# Side-chain changes in a minibinder against RsfS

The target was the ribosomal silencing factor RsfS from Dictyoglomus.

Target sequence: MNFLESKEKALRIARIVLEKKAENVIIIDVSQIPGLTDYLVICTGLTNTQRKAIQRSVEEEMEKLGFTPRGIEGREGTGWTLLDYYDLIVHIFSPRAREFYDLESLYENVPKITEF

Starting binder: MTEEELKEKERRIRKLKRFIKDAKIYINDFEKEMREQGVTQEIYEKSRQYITLKMMLQYGENSLKAVEAL

Modelled complex:
């Protein structure tokens, strides 16, 4: 049996993506908003190769902790990869996709964590 | 309401209207790509990316209603 608080999972993932040199890493606490999940980790990877490395590192860390994703989504060429871990969703964007989708503007008045 | 407060309200409304318009475009593009790949509506409606886009739209629309009521 493996138990870890949703916030602590988000913090660990944020640290992992930073180690892979992801940019603009933020955690958004959406637990008070009806929706898909409790925490978002959003980051930017400059190249497709880097975004795939970030994804693999998240998957490896979560597997070590005993967590299996509900699903992983991302169409080639869109620059948007989504890893769904139930109470946590990780978004990995290209710079263009980060700006184009502008997901965090939706949550401008929601608590954010930028130090981890 | 002061002149400065009215200007700020109008800025928020413009930003929200742009956000809503863009979210609708993103949703349409997603749906078009899914249809071109032969993915049924029943299947793509379960996509977390698709649901996220729909949530963005709804939140934007709710936020606009709240700001316009001020």

All structures and binding outcomes here were predicted by computation, and none was checked by experiment.

## Glu33 to Asp and Met56 to Gly

This mutant was predicted to bind about as well as the starting binder, which remained the parent sequence. The shorter Asp33 kept the salt bridge to target Arg75. Gly56 gave up methionine's packing against target Leu103 but formed a backbone hydrogen bond to target Tyr107, perhaps in compensation.

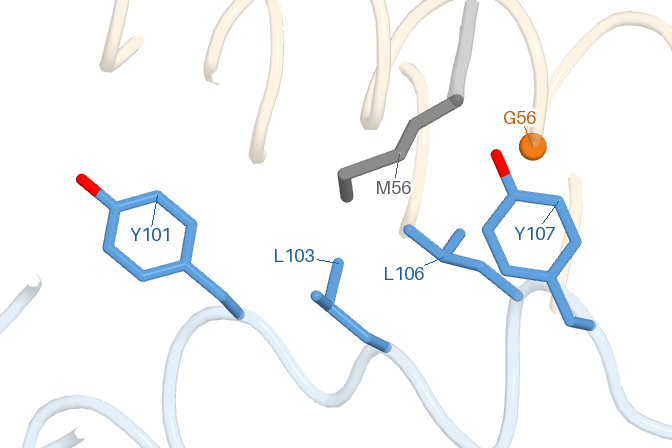
Met56 to Gly near target Leu103 and Tyr107, with the old side chain gray, the new residue orange and target residues blue. In every panel, a dashed line is a polar contact in that particular model; the discussion ignores those that don't recur across predictions.

## Phe19 to Leu and Leu53 to Met

These changes left the binder's predicted hold far tighter, and the mutant became the parent sequence. In the binder's first helix, residue 19 traded target Leu106 for Asp102 and Ser105. In its third helix, Met53 lay against target Trp80 and Tyr101, as leucine had, while binder Tyr26 newly reached Trp80. Flexible methionine may have fitted those rings better, but neither change was tested alone.

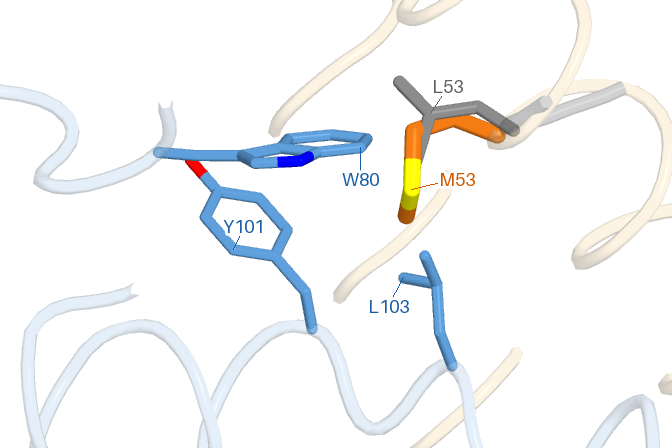
Leu53 to Met beside target Trp80, Tyr101 and Leu103.

## Asp22 to Tyr and Ile25 to Lys

This form was modelled to grip about as tightly as the parent sequence and was not kept. Tyr22 rested on target Phe100, as aspartate had, and Lys25 lost isoleucine's glancing contact with that ring. Extra aromatic surface apparently added little here.

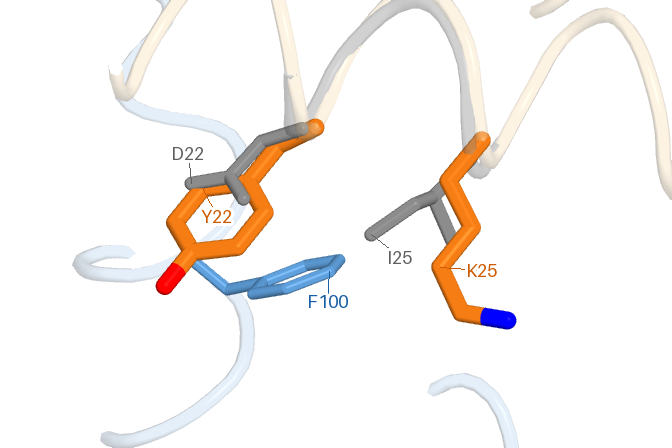
Asp22 to Tyr and Ile25 to Lys beside target Phe100.

## Asp22 to Asn, Gln49 to Ser and Met55 to His

These changes made for essentially unchanged predicted binding, so the parent sequence stayed. Asn22 added a hydrogen bond to the backbone of target Phe100, and residue 55 moved from target Leu106 to Leu36. Ser49 still bonded to target Glu73 but lost glutamine's contacts with target Leu82 and the Trp80 backbone. Gains and losses may have cancelled.

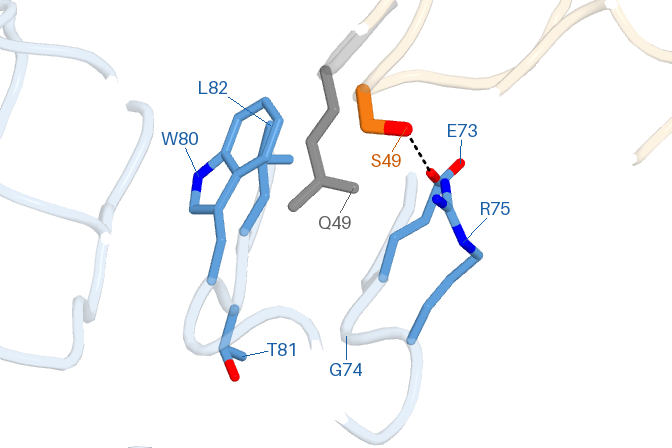
Gln49 to Ser among target Glu73, Trp80 and Leu82.

## Met53 to Trp and Met56 to Lys

Predicted binding was greatly weakened relative to the parent sequence. Trp53 still met target Trp80 and Tyr101, but binder Tyr26 lost Trp80. Lys56 exchanged packing on target Leu103 for hydrogen bonds to the target backbone at Tyr101 and Asp102. Crowding by tryptophan, or the cost of a charge in a hydrophobic patch, could explain the decline.

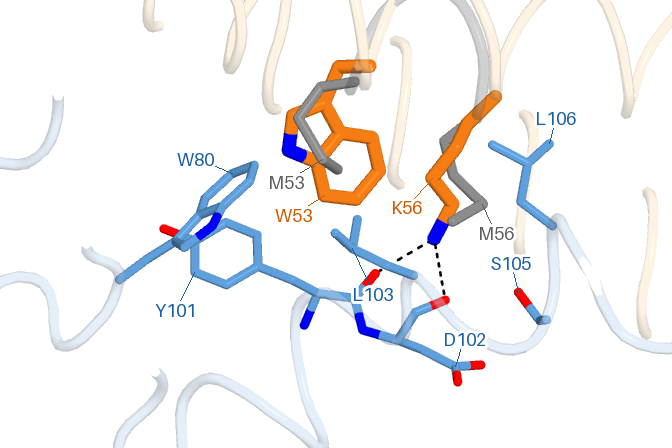
Met53 to Trp and Met56 to Lys near target Trp80, Tyr101, Asp102 and Leu103.

## Ile25 to Leu, Asp29 to Tyr and Met53 to Glu

What these changes produced was far weaker predicted binding, with no reliable placement on the target. Binder residues 25 and 29 had only grazed the surface, so suspicion fell on Glu53, which would put a carboxylate against target Trp80 and Tyr101.

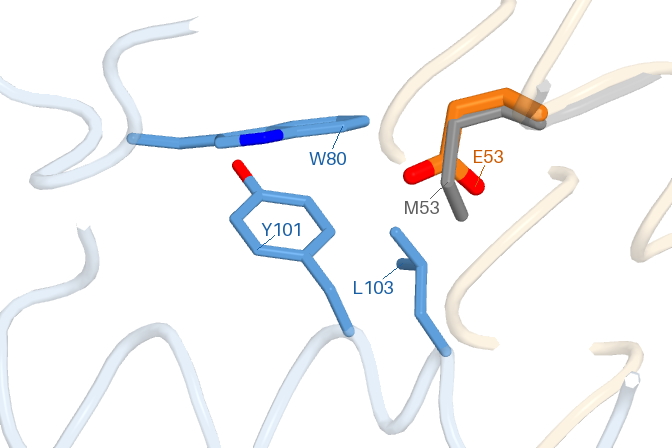
Met53 to Glu, laid onto the parent sequence's pose, near target Trp80 and Tyr101.

## Ile25 to Ala and Glu33 to Gly

This mutant was expected to bind about as well as the parent sequence and was set aside. Neither new residue held a steady contact, and target Arg75 lost both its salt bridge to binder Glu33 and its packing with binder Phe30. That ion pair therefore seemed dispensable.

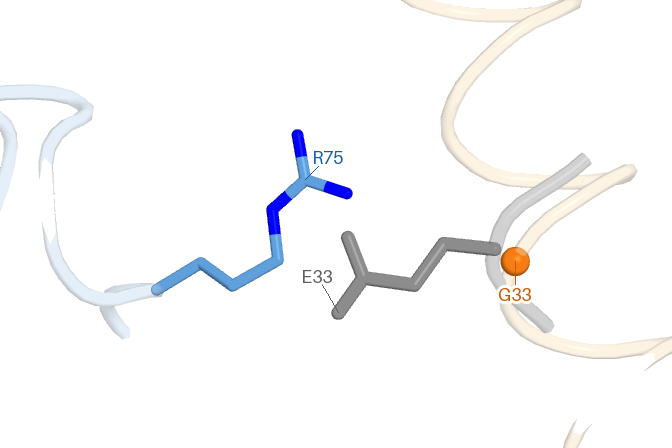
Glu33 to Gly beside target Arg75.

## Glu33 to Trp and Gln49 to Arg

The pair left the computed hold far looser, and the bound arrangement was uncertain. Since the binder had tolerated losing Glu33, Arg49 was the likelier cause. Gln49 had fitted among target Glu73, Trp80 and Leu82, where a longer, charged side chain might not reproduce its hydrogen bonding.

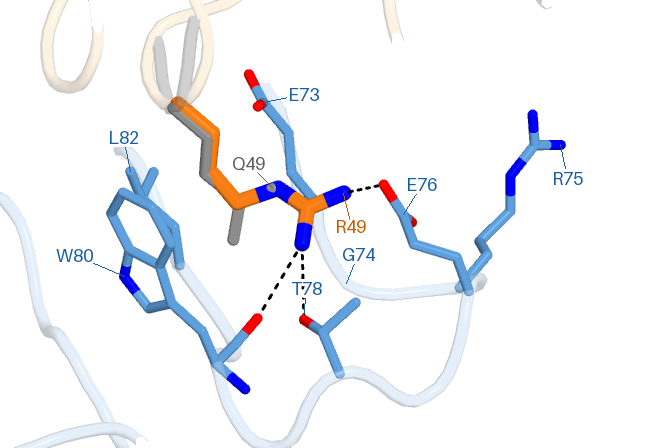
Gln49 to Arg near target Glu73, Trp80 and Leu82.

## Ile25 to Pro, Arg48 to Asn and Gln49 to Asn

This form was predicted to grip far less tightly, and no trustworthy complex emerged. Each change was a plausible cause. Proline could disrupt the binder's first helix, Asn48 could not replace arginine's salt bridge to target Asp84, and Asn49 had less reach toward target Trp80.

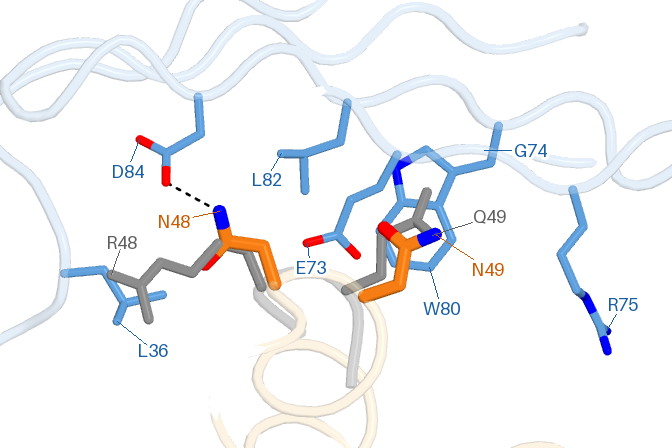
Arg48 to Asn and Gln49 to Asn near target Glu73, Trp80 and Asp84.

## Gln49 to Leu and Met53 to Leu

The two leucines made for a far worse predicted binder, without a dependable docking position. Leu49 lacked glutamine's hydrogen-bonding amide, while Leu53 restored a branched side chain where methionine had met target Trp80 and Tyr101. Their effects could not be separated.

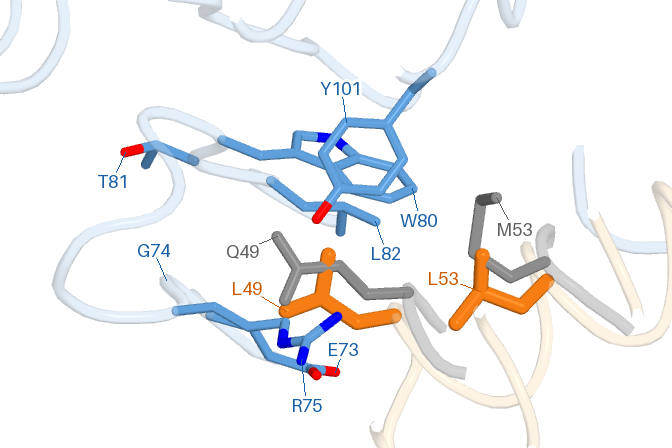
Gln49 to Leu and Met53 to Leu near target Glu73, Trp80 and Tyr101.

## Tyr26 to Lys, Glu33 to Trp and Ser47 to Arg

Computed binding was about level with the parent sequence, which was retained. The binder shifted, and Lys26 lost tyrosine's contact with target Trp80 but lay along Phe100 and Tyr101, bonding to the Phe100 backbone. Residue 33 left target Arg75 for Thr78. In the binder's loop, Arg47 replaced serine's hydrogen bond to target Glu73 with a salt bridge, possibly offsetting the losses.

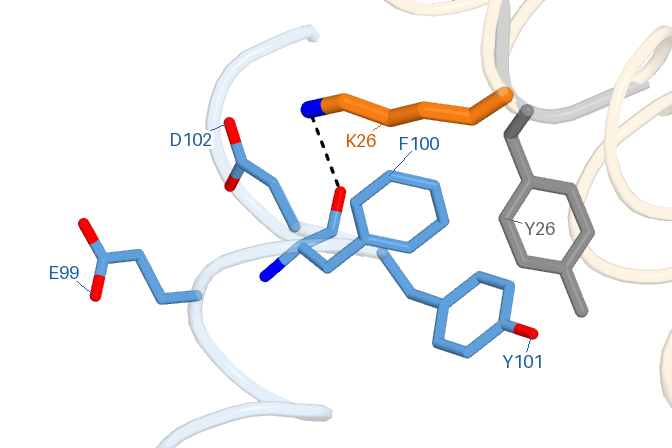
Tyr26 to Lys near target Phe100 and Tyr101, with the old binder laid onto the new pose.

## Tyr26 to Asp and Ser47 to Tyr

What this pair produced was much weaker modelled binding. Asp26 touched target Phe100 instead of Trp80 and Tyr101, and binder Met53 also lost Tyr101. Tyr47 leaned on target Glu73 without serine's hydrogen bond. Unlike lysine, aspartate may have been too short and polar to cover the aromatic patch, though Tyr47 could have contributed.

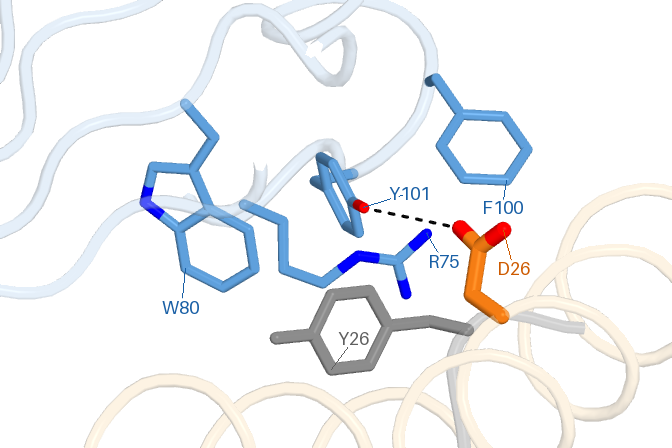
Tyr26 to Asp near target Trp80, Phe100 and Tyr101.

## Asp22 to Asn and Met55 to His

This mutant was predicted to bind better and became the parent sequence. Asn22, whose side chain can donate a hydrogen bond as aspartate's cannot, engaged the backbone of target Phe100. Residue 55 left target Leu106 to pack against Leu36 and bond to Tyr107. The same changes had brought no gain alongside Ser49, which argued for keeping binder Gln49.

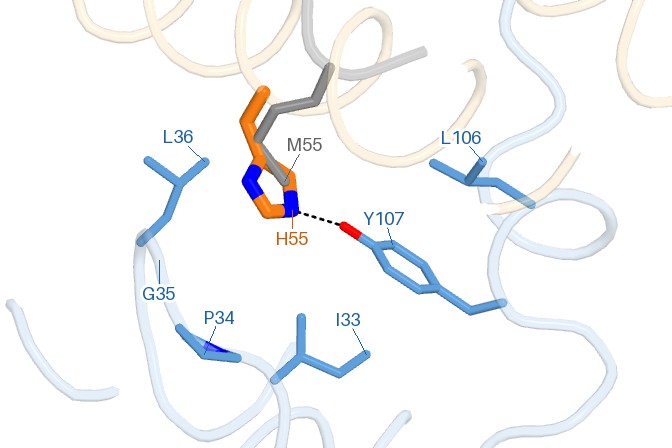
Met55 to His among target Leu36, Leu106 and Tyr107.

## Leu19 to Phe, Asn22 to His and Thr52 to Ala

These changes left the predicted hold tighter, and all were carried forward. Phe19 kept only target Leu106 of leucine's partners, His22 preserved the bond to target Phe100, and Ala52 gave up threonine's contact with target Trp80. Binder Arg18 gained a bond to the target backbone at Glu99, while binder His55 switched from target Tyr107 to the Pro34 backbone. These contacts did not single out a cause.

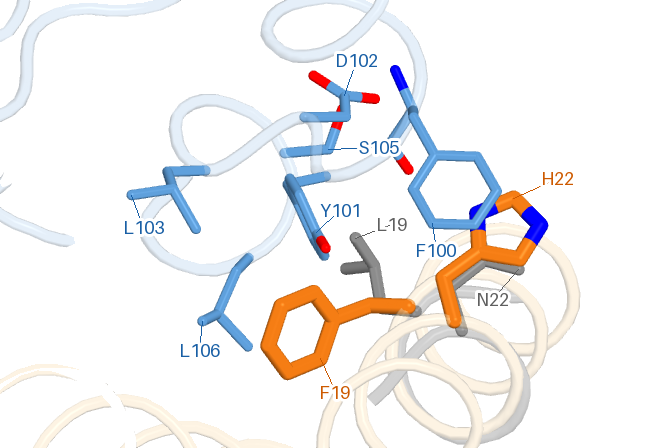
Leu19 to Phe and Asn22 to His near target Phe100 and Leu106.

## Ile25 to Glu and His55 to Asp

This form was computed to grip about as tightly and was not adopted. Glu25 only brushed target Phe100, where isoleucine had packed. Asp55 kept target Leu36 but lost Gly35 and the Pro34 hydrogen bond, suggesting that this target loop was undemanding.

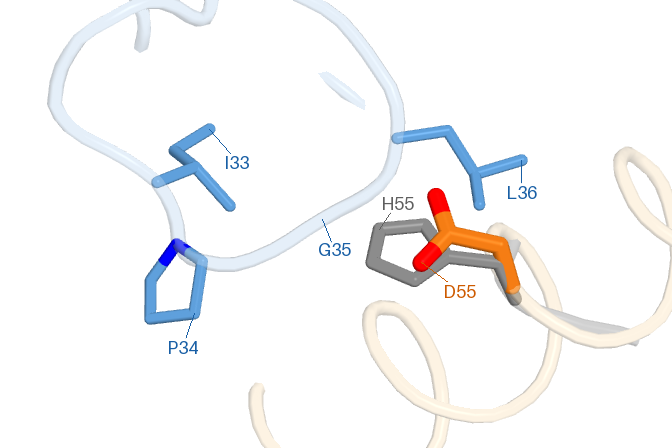
His55 to Asp beside target Pro34, Gly35 and Leu36.

## Phe30 to Asp and Met56 to Gln

These changes made for a worse predicted binder. Asp30 formed a salt bridge with target Arg75, which phenylalanine had only skimmed. Gln56 bonded to target Tyr101 and kept Leu103 and Leu106, but lost Trp80 and Tyr107. The new polar contacts apparently did not repay the lost packing and the hydrogen bonds lost by binder Arg18 and Ser47.

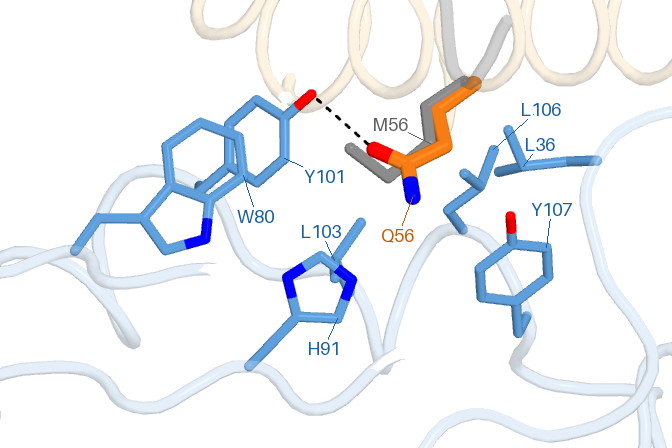
Met56 to Gln among target Trp80, Tyr101, Leu103, Leu106 and Tyr107.

## Arg18 to Lys and His22 to Asn

Predicted binding was essentially unchanged, and the parent sequence stood. Lys18 lost arginine's bond to the backbone of target Glu99, apparently at little cost. Asn22 matched histidine's packing and hydrogen bond at target Phe100, consistent with either donor serving.

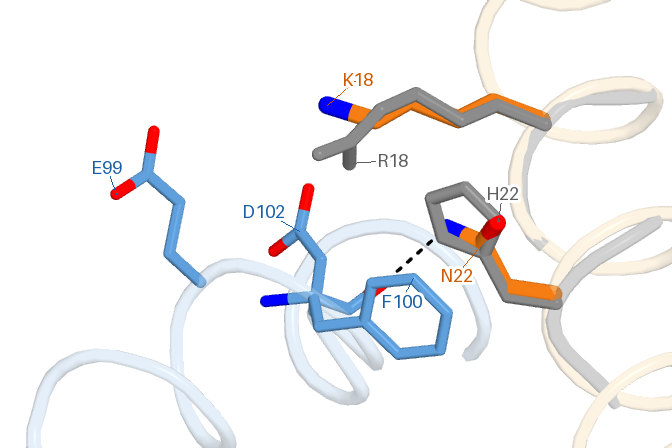
Arg18 to Lys and His22 to Asn near target Glu99 and Phe100.

## The final design and what the target favored

The best design came from the Leu19 to Phe, Asn22 to His and Thr52 to Ala mutant. It differed from the start by His22, Ala52, Met53 and His55, and was predicted to bind far better.

Final binder: MTEEELKEKERRIRKLKRFIKHAKIYINDFEKEMREQGVTQEIYEKSRQYIAMKHMLQYGENSLKAVEAL

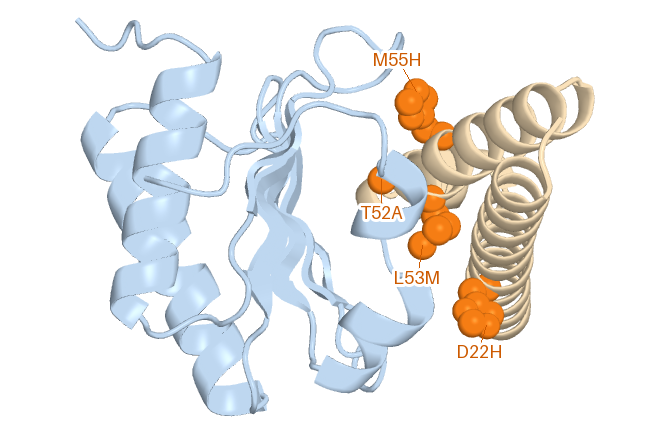
The final complex, with the target pale blue, the binder pale orange and side chains differing from the start as orange spheres.

The predictions favored covering the target's Trp80, Tyr101, Leu103 and Leu106 with flexible nonpolar side chains at binder positions 53 and 56, flanked by Phe19 and an aromatic or long side chain at 26. Along the target's strands they favored binder Gln49, bonded to Glu73 and Trp80, and binder Arg48, paired with Asp84. A hydrogen-bond donor at binder position 22 suited the backbone of target Phe100, while binder positions 25, 33 and 55 accepted varied chemistry.

The poorer mutants suggested avoiding bulk or charge at binder position 53, Lys or Gln at 56, Asp at 26, proline within a helix, and replacement of Arg48 or Gln49, although Ser49 cost comparatively little. Because every mutant combined changes, these preferences remained inferences.